# Shaping a nanobody against translation initiation factor IF-2

A methionine on one strand of the target stands out at this site: the starting nanobody hydrogen-bonds to its backbone and touches it from two loops. The target is translation initiation factor IF-2 from Cyanophyceae, possibly a single domain of it.

Target sequence: MTESDNQVPELIMVEGVIKRSQIGVGTWTLVGMGRTMEIFRAKPQEILQEGLRVRVTGRIRTDVMTAAMVGPVFEIESFQILK

Starting nanobody: QVQLQESGGGLVAAGGSLRLSCAASGNTFSINRMGWYRQAPGKERELVASINLSGRTDYADSVKGRFTISRDNAKNTVYLAMASLKPEDTAVYYCAARTVPSYSSAGRLSPTRDYWGQGTQVTVSS

Predicted structure:
Amino acid sequence: MTESDNQVPELIMVEGVIKRSQIGVGTWTLVGMGRTMEIFRAKPQEILQEGLRVRVTGRIRTDVMTAAMVGPVFEIESFQILK
Amino acid sequence: QVQLQESGGGLVAAGGSLRLSCAASGNTFSINRMGWYRQAPGKERELVASINLSGRTDYADSVKGRFTISRDNAKNTVYLAMASLKPEDTAVYYCAARTVPSYSSAGRLSPTRDYWGQGTQVTVSS
């Protein structure tokens, strides 16, 4: 199978938990991969619930800056809520 | 971890149509790309069509305009609609899936993997 790798961050799947950081006015994060990551643009809104267990696919964005400085920024492309 | 089950092959007259299905089961959330390959006797296996999660498709030149790949993400199933079939399309058709790297909550990595179905015969009679 042929995949595009032309400078686009690699698509990955992460299993984790949604948590709201208390830093600043509150920042939505994904706790997974053994770390805490900021959810890019706080999207998708459907998963923004403290303690929600999820699987997400998406990309780590090294090209963005945010004010929260929580950790790496993760842009979510799709999600599955886990029970 | 991922299992692929093909169906829909068979014998069809030239000019006819056939629809292949491939259902993925197991740990399917990490599948990004699914597709169809074929292998005719004495030839190398070749890509026929593939489709990723966003719906982007790729087709071999020999099937463009005649074959259509589609995907039902809710059922983890990919389809190949084959029309205007020719004897040259006779082959074993294989479903394939490719995963993205997957990380557990603790950080354990499952790398990219390719999965293959067992194949289904398509025979086009002249």

All structures and binding effects here come from calculation, not experiment. Numbering runs sequentially along each chain, rather than following an antibody scheme.

That methionine is target M13. The binder's CDR3 runs alongside its strand, while binder F29 in CDR1 rests against target M13, R55 to T57 and S78 to Q80. Each candidate is made from, and compared with, the current lead, initially the starting nanobody.

## Y103->R/G107->N

What happens when CDR3 takes on an arginine and an asparagine?

Prediction: Y103->R/G107->N ranks far worse, and no reliable binding pose emerges. Binder Y103 normally lies against target I12 and M33, with backbone hydrogen bonds to M13 and E15, while binder G107 only grazes the target. Either mutation could be responsible.

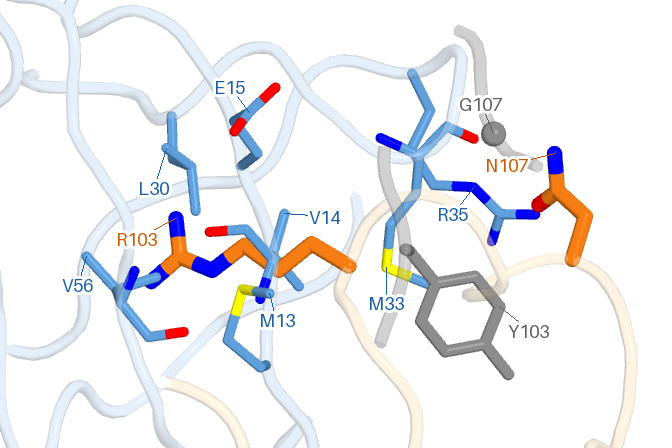
Y103->R/G107->N overlaid on the lead's pose near target M13, E15 and M33, with old side chains gray, new ones orange and target residues blue. Only one of the repeated predictions is pictured each time, with dashes for its possible hydrogen bonds; only those that persist from model to model count as bonds in the text.

## L53->R/S104->Y

How do an arginine in CDR2 and a tyrosine in CDR3 fare?

Prediction: L53->R/S104->Y outperforms the start in silico and becomes the current lead. Binder L53 has no lasting contact, whereas R53 forms a salt bridge with target E77 and a hydrogen bond to S78. Binder Y104 trades serine's backbone bond to target M33 for packing against M13, E15 and R55, and binder S105 gains hydrogen bonding to target E15. Charge pairing and the ring's broad surface may both contribute.

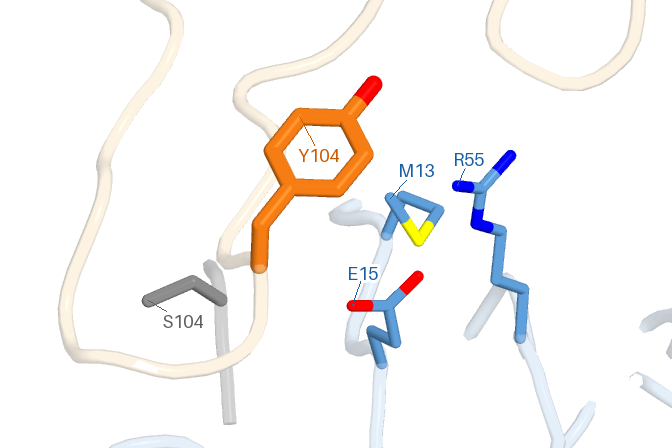
S104->Y beside target M13, E15 and R55.

## R56->E/Y103->F

What follows from reversing a CDR2 charge and removing a CDR3 hydroxyl?

Prediction: R56->E/Y103->F is strongly disfavored by the calculation. Binder R56 has no stable target contact, and phenylalanine keeps the ring that meets target I12 and M33, so the contacts do not explain why this candidate lacks a dependable pose.

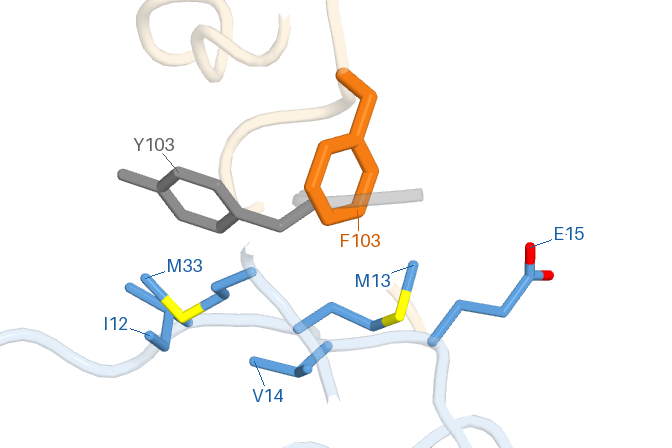
Y103->F superimposed on the lead's pose, with target I12, M13 and M33.

## R53->N/S105->Y

How does the binder respond to asparagine at 53 and tyrosine at 105?

Prediction: With R53->N/S105->Y, the modelled interaction gets much weaker and its geometry is uncertain. Neutral asparagine cannot form the salt bridge to target E77, and a bulky ring may disturb binder S105's hydrogen bonds to target E15.

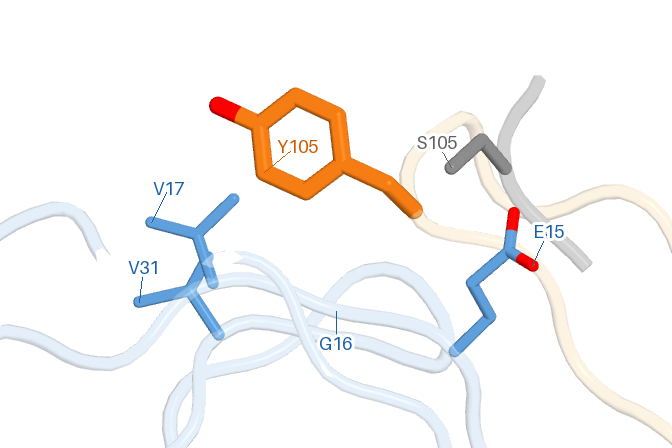
S105->Y near target E15, G16, V17 and V31.

## R53->M/Y104->R

What if position 53 gives up its positive charge and position 104 acquires one?

Prediction: R53->M/Y104->R underperforms by a wide margin in silico, without settling into a clear pose. Methionine cannot reproduce arginine's polar bonds to target E77 and S78. Binder R104 could in principle pair with target E15, but might also repel target R55.

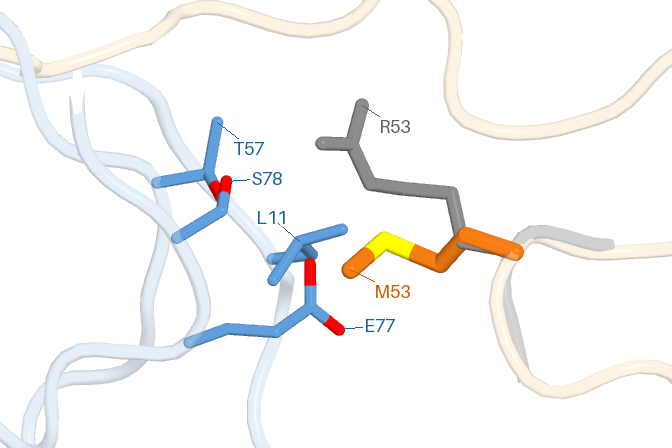
R53->M placed on the lead's pose, among target L11, T57, E77 and S78.

## S105->G

Does the small side chain at CDR3 position 105 matter?

Prediction: S105->G ranks worse. Serine hydrogen-bonds to target E15, whereas glycine only brushes E15 and M33, and binder Y104 loses its contact with target R55. The missing hydroxyl and a more flexible backbone probably loosen this stretch of the loop.

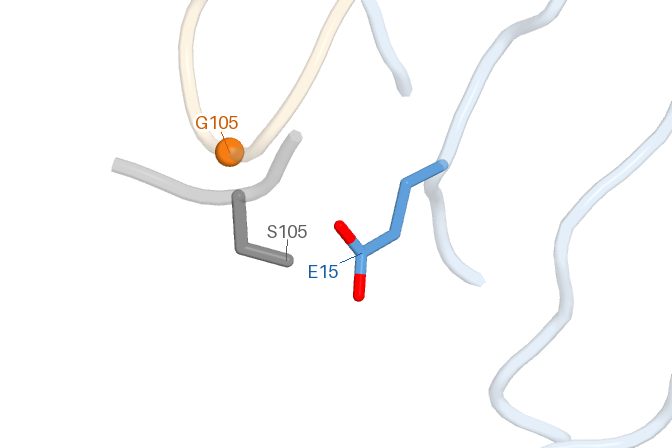
S105->G next to target E15.

## Y103->L

Can leucine stand in for the tyrosine at 103?

Prediction: The calculation heavily disfavors Y103->L and yields no trustworthy pose. This single mutation isolates binder Y103, suggesting that hydrophobic character alone cannot replace tyrosine's fit against target I12 and M33.

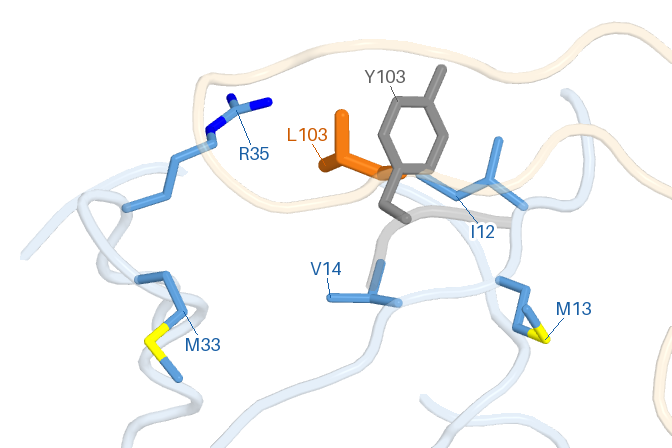
Y103->L with target I12, M13, V14, M33 and R35.

## F29->S/Y103->E

What comes of exchanging aromatic residues in CDR1 and CDR3 for polar ones?

Prediction: F29->S/Y103->E ranks far below the current lead and cannot be placed reliably. Serine is probably too small to cover the target patch beneath binder F29, and glutamate puts a charge where tyrosine meets the nonpolar target residues I12 and M33.

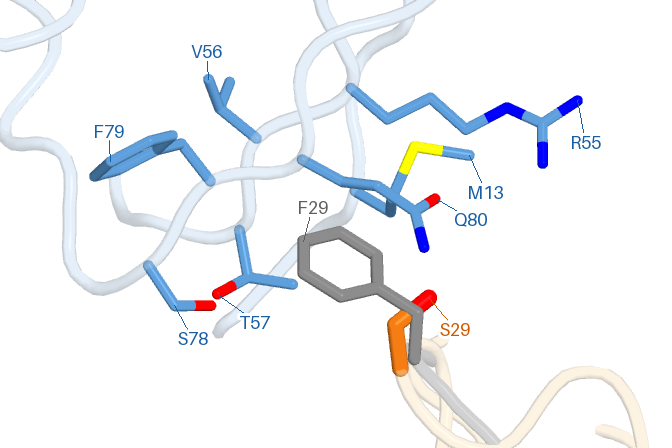
F29->S overlaid on the lead's pose, facing target M13, R55, T57 and F79.

## Y103->R/S105->D

How does CDR3 handle a pair of opposite charges?

Prediction: Y103->R/S105->D greatly weakens the modelled interaction, leaving the pose unresolved. The ring of binder Y103 is gone, and aspartate at 105 would bring a negative charge close to target E15, where serine offers a hydrogen bond. Both may cost something.

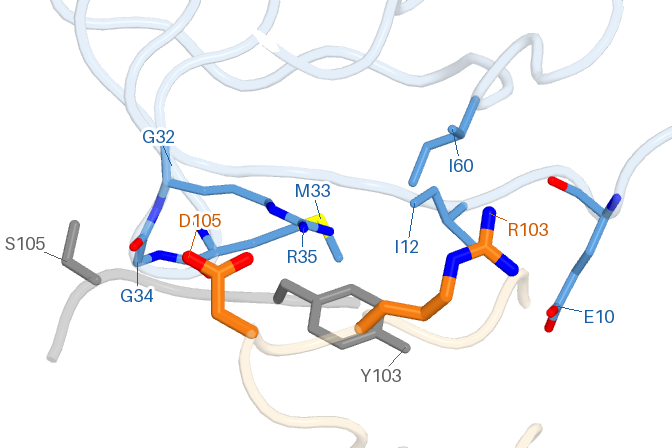
Y103->R/S105->D set onto the lead's pose near target E10, I12, M33 and R35.

## F29->W/S102->T

What does extra bulk at positions 29 and 102 do?

Prediction: F29->W/S102->T falls far behind in silico, with no convincing pose. Binder F29 and S102 both touch target M13, so a larger ring or a branched threonine could crowd it, though their effects cannot be separated.

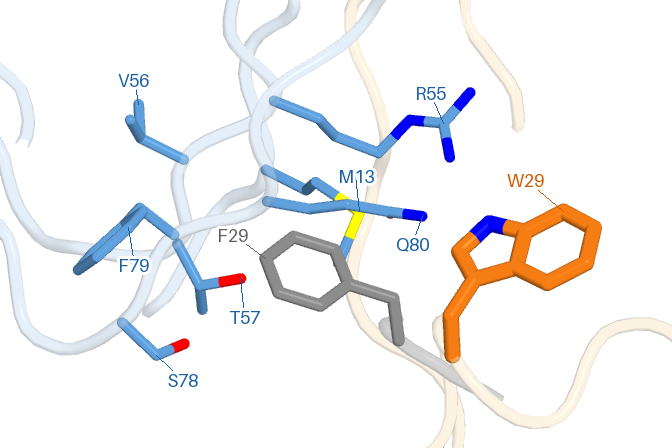
F29->W with target M13, R55 to T57 and S78 to Q80.

## S102->F

And what about a phenylalanine at 102 on its own?

Prediction: S102->F ranks far worse. The ring reaches target E15 and R55 as well as M13, and binder Y103 gains contact with target V14. However, binder Y104 loses target M13, and binder F29 loses target V56 and T57. The new ring appears to compete for a surface its neighbors already use.

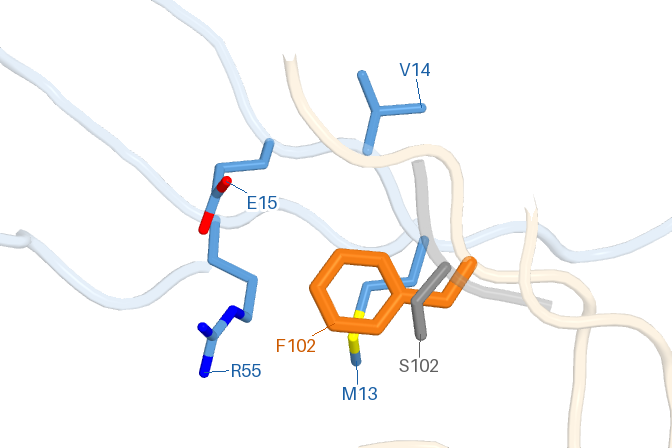
S102->F beside target M13, V14, E15 and R55.

## Y104->Q

How does glutamine compare with tyrosine at 104?

Prediction: The modelled interaction becomes much weaker with Y104->Q, and no pose is well defined. A flexible amide seems a poor substitute for a flat ring spread across target M13, E15 and R55.

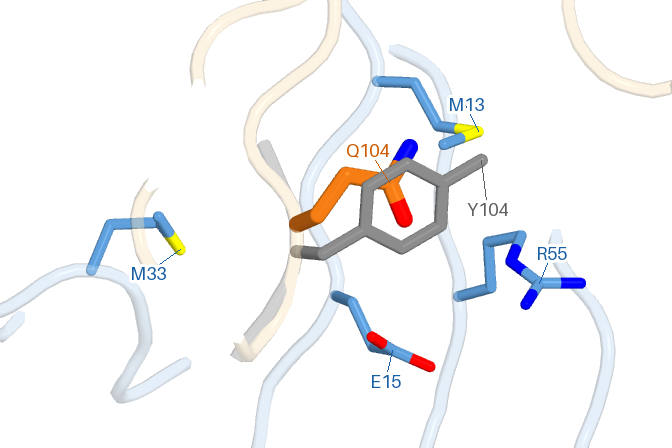
Y104->Q among target M13, E15, M33 and R55.

## F29->Y/P101->E

What is the effect of a hydroxyl at 29 together with an acid at 101?

Prediction: F29->Y/P101->E is sharply disfavored by the calculation, and its placement is uncertain. The hydroxyl may not fit where binder F29 sits. Binder P101 lies against target E10 and I12, so glutamate there could also meet a like charge.

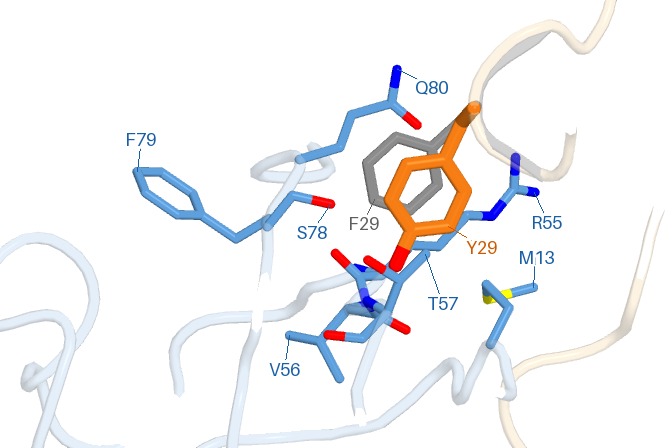
F29->Y superimposed on the lead's pose by target M13, R55, T57 and F79.

## F29->E/V100->I

Where does a candidate with glutamate at 29 and isoleucine at 100 rank?

Prediction: F29->E/V100->I underperforms in silico. Binder E29 swaps broad packing for a salt bridge with target R55, while binder I100 keeps valine's contacts with target L11, I12 and M13. Binder R53 gains target L11 but loses its bond to S78, and binder N32 and Y104 lose target L11 and R55, respectively. The new charge pair apparently does not make up for these losses.

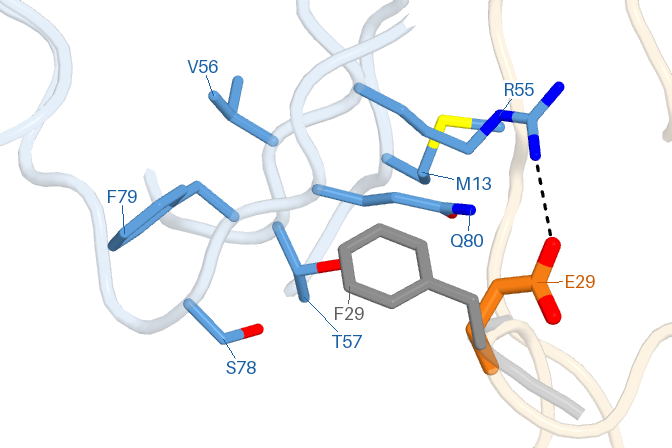
F29->E facing target M13, R55 to T57 and S78 to Q80.

## R53->Y/Y103->K

What if CDR2 receives a tyrosine and CDR3 a lysine?

Prediction: R53->Y/Y103->K ranks much worse and has no credible pose. It removes both the charge that pairs with target E77 and the ring that covers target I12 and M33, and either loss could matter.

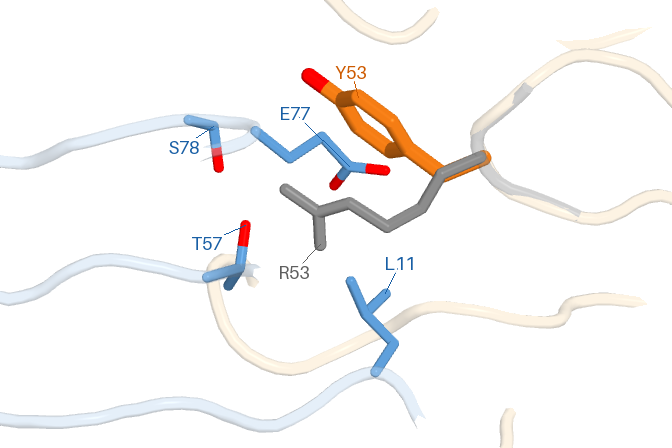
R53->Y laid over the lead's pose near target L11, T57, E77 and S78.

## P101->A/L109->Y

How does CDR3 fare with alanine at 101 and tyrosine at 109?

Prediction: P101->A/L109->Y is favored by the calculation, and both mutations join the current lead. Binder A101 gives up proline's packing against target E10 and I12 but keeps the backbone bond to M13. Neither residue at binder position 109 holds a steady target contact. The contacts do not explain the gain, although a change in loop shape might.

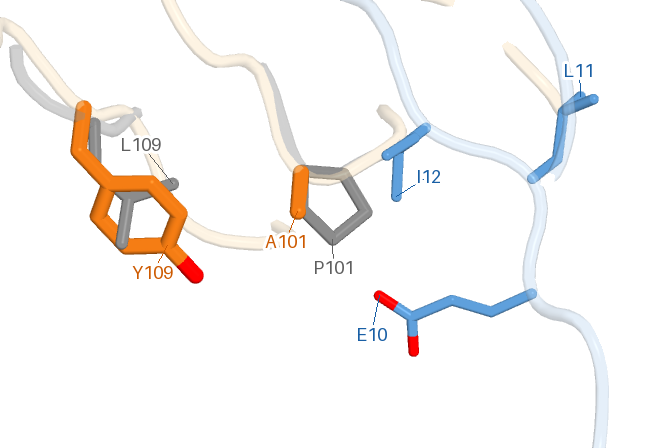
P101->A/L109->Y with target E10, L11 and I12.

## R33->K

Does swapping one positive residue for another in CDR1 make a difference?

Prediction: R33->K ranks better and is carried forward. Binder R33 touches target M1 and T2 in the starting design, but has no persistent contact by this stage. K33 rests against target M1, perhaps because its slimmer side chain fits more easily beside the methionine.

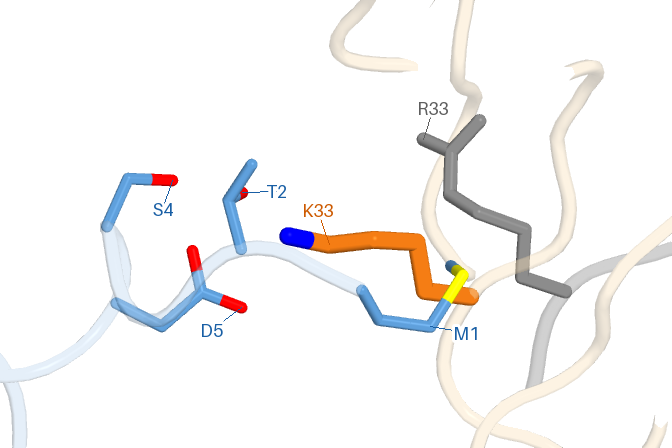
R33->K near target M1, T2, S4 and D5.

## R53->S

What does a serine do at CDR2 position 53?

Prediction: R53->S weakens the modelled interaction. In the current lead, binder R53 hydrogen-bonds to target T57 and S78, lies against T57 and E77, and forms a salt bridge with E77. Serine merely skims target L11, and binder Y104 loses target R55. Arginine's reach and charge probably both count.

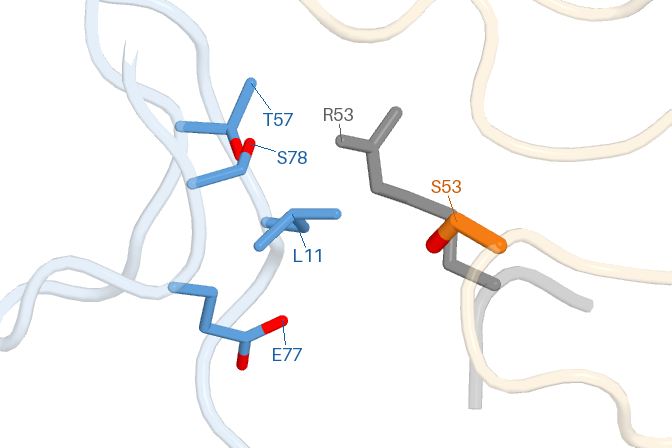
R53->S with target L11, T57, E77 and S78.

## The design with R33->K/L53->R/P101->A/S104->Y/L109->Y

The best design overall carries these five mutations. It ranks far better than the start, and its interface is predicted with confidence.

Final nanobody: QVQLQESGGGLVAAGGSLRLSCAASGNTFSINKMGWYRQAPGKERELVASINRSGRTDYADSVKGRFTISRDNAKNTVYLAMASLKPEDTAVYYCAARTVASYYSAGRYSPTRDYWGQGTQVTVSS

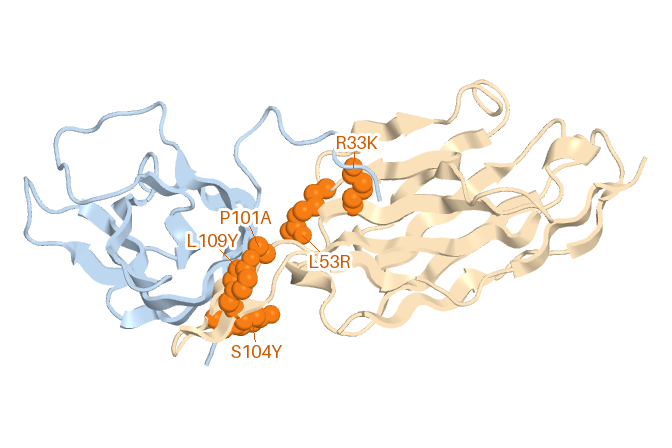
The whole final complex, with the target pale blue, the binder pale orange and side chains that differ from the start as orange spheres.

## What does this target want from a binder?

The predictions favor a CDR3 that pairs its backbone with target M13 and E15. Along that loop, they prefer tyrosine at 103 against target I12 and M33, tyrosine at 104 across target M13, E15 and R55, and serines at 102 and 105, the latter hydrogen-bonding to target E15. Binder A101 and Y109 are favored as a pair, with their separate roles unknown.

Outside CDR3, the calculation favors arginine at binder position 53 to reach target E77 and S78, and lysine at 33 to join binder Y37, A96, R98 and D114 around target M1. Binder F29 covers a broad patch and appears worth keeping, although it is only ever replaced alongside another mutation.

The predictions argue against a bulky ring at 102, glycine at 105, shortening binder R53 to serine, and replacing the tyrosine at 103 or 104. A new contact is no guarantee of stronger predicted binding when neighboring residues lose theirs.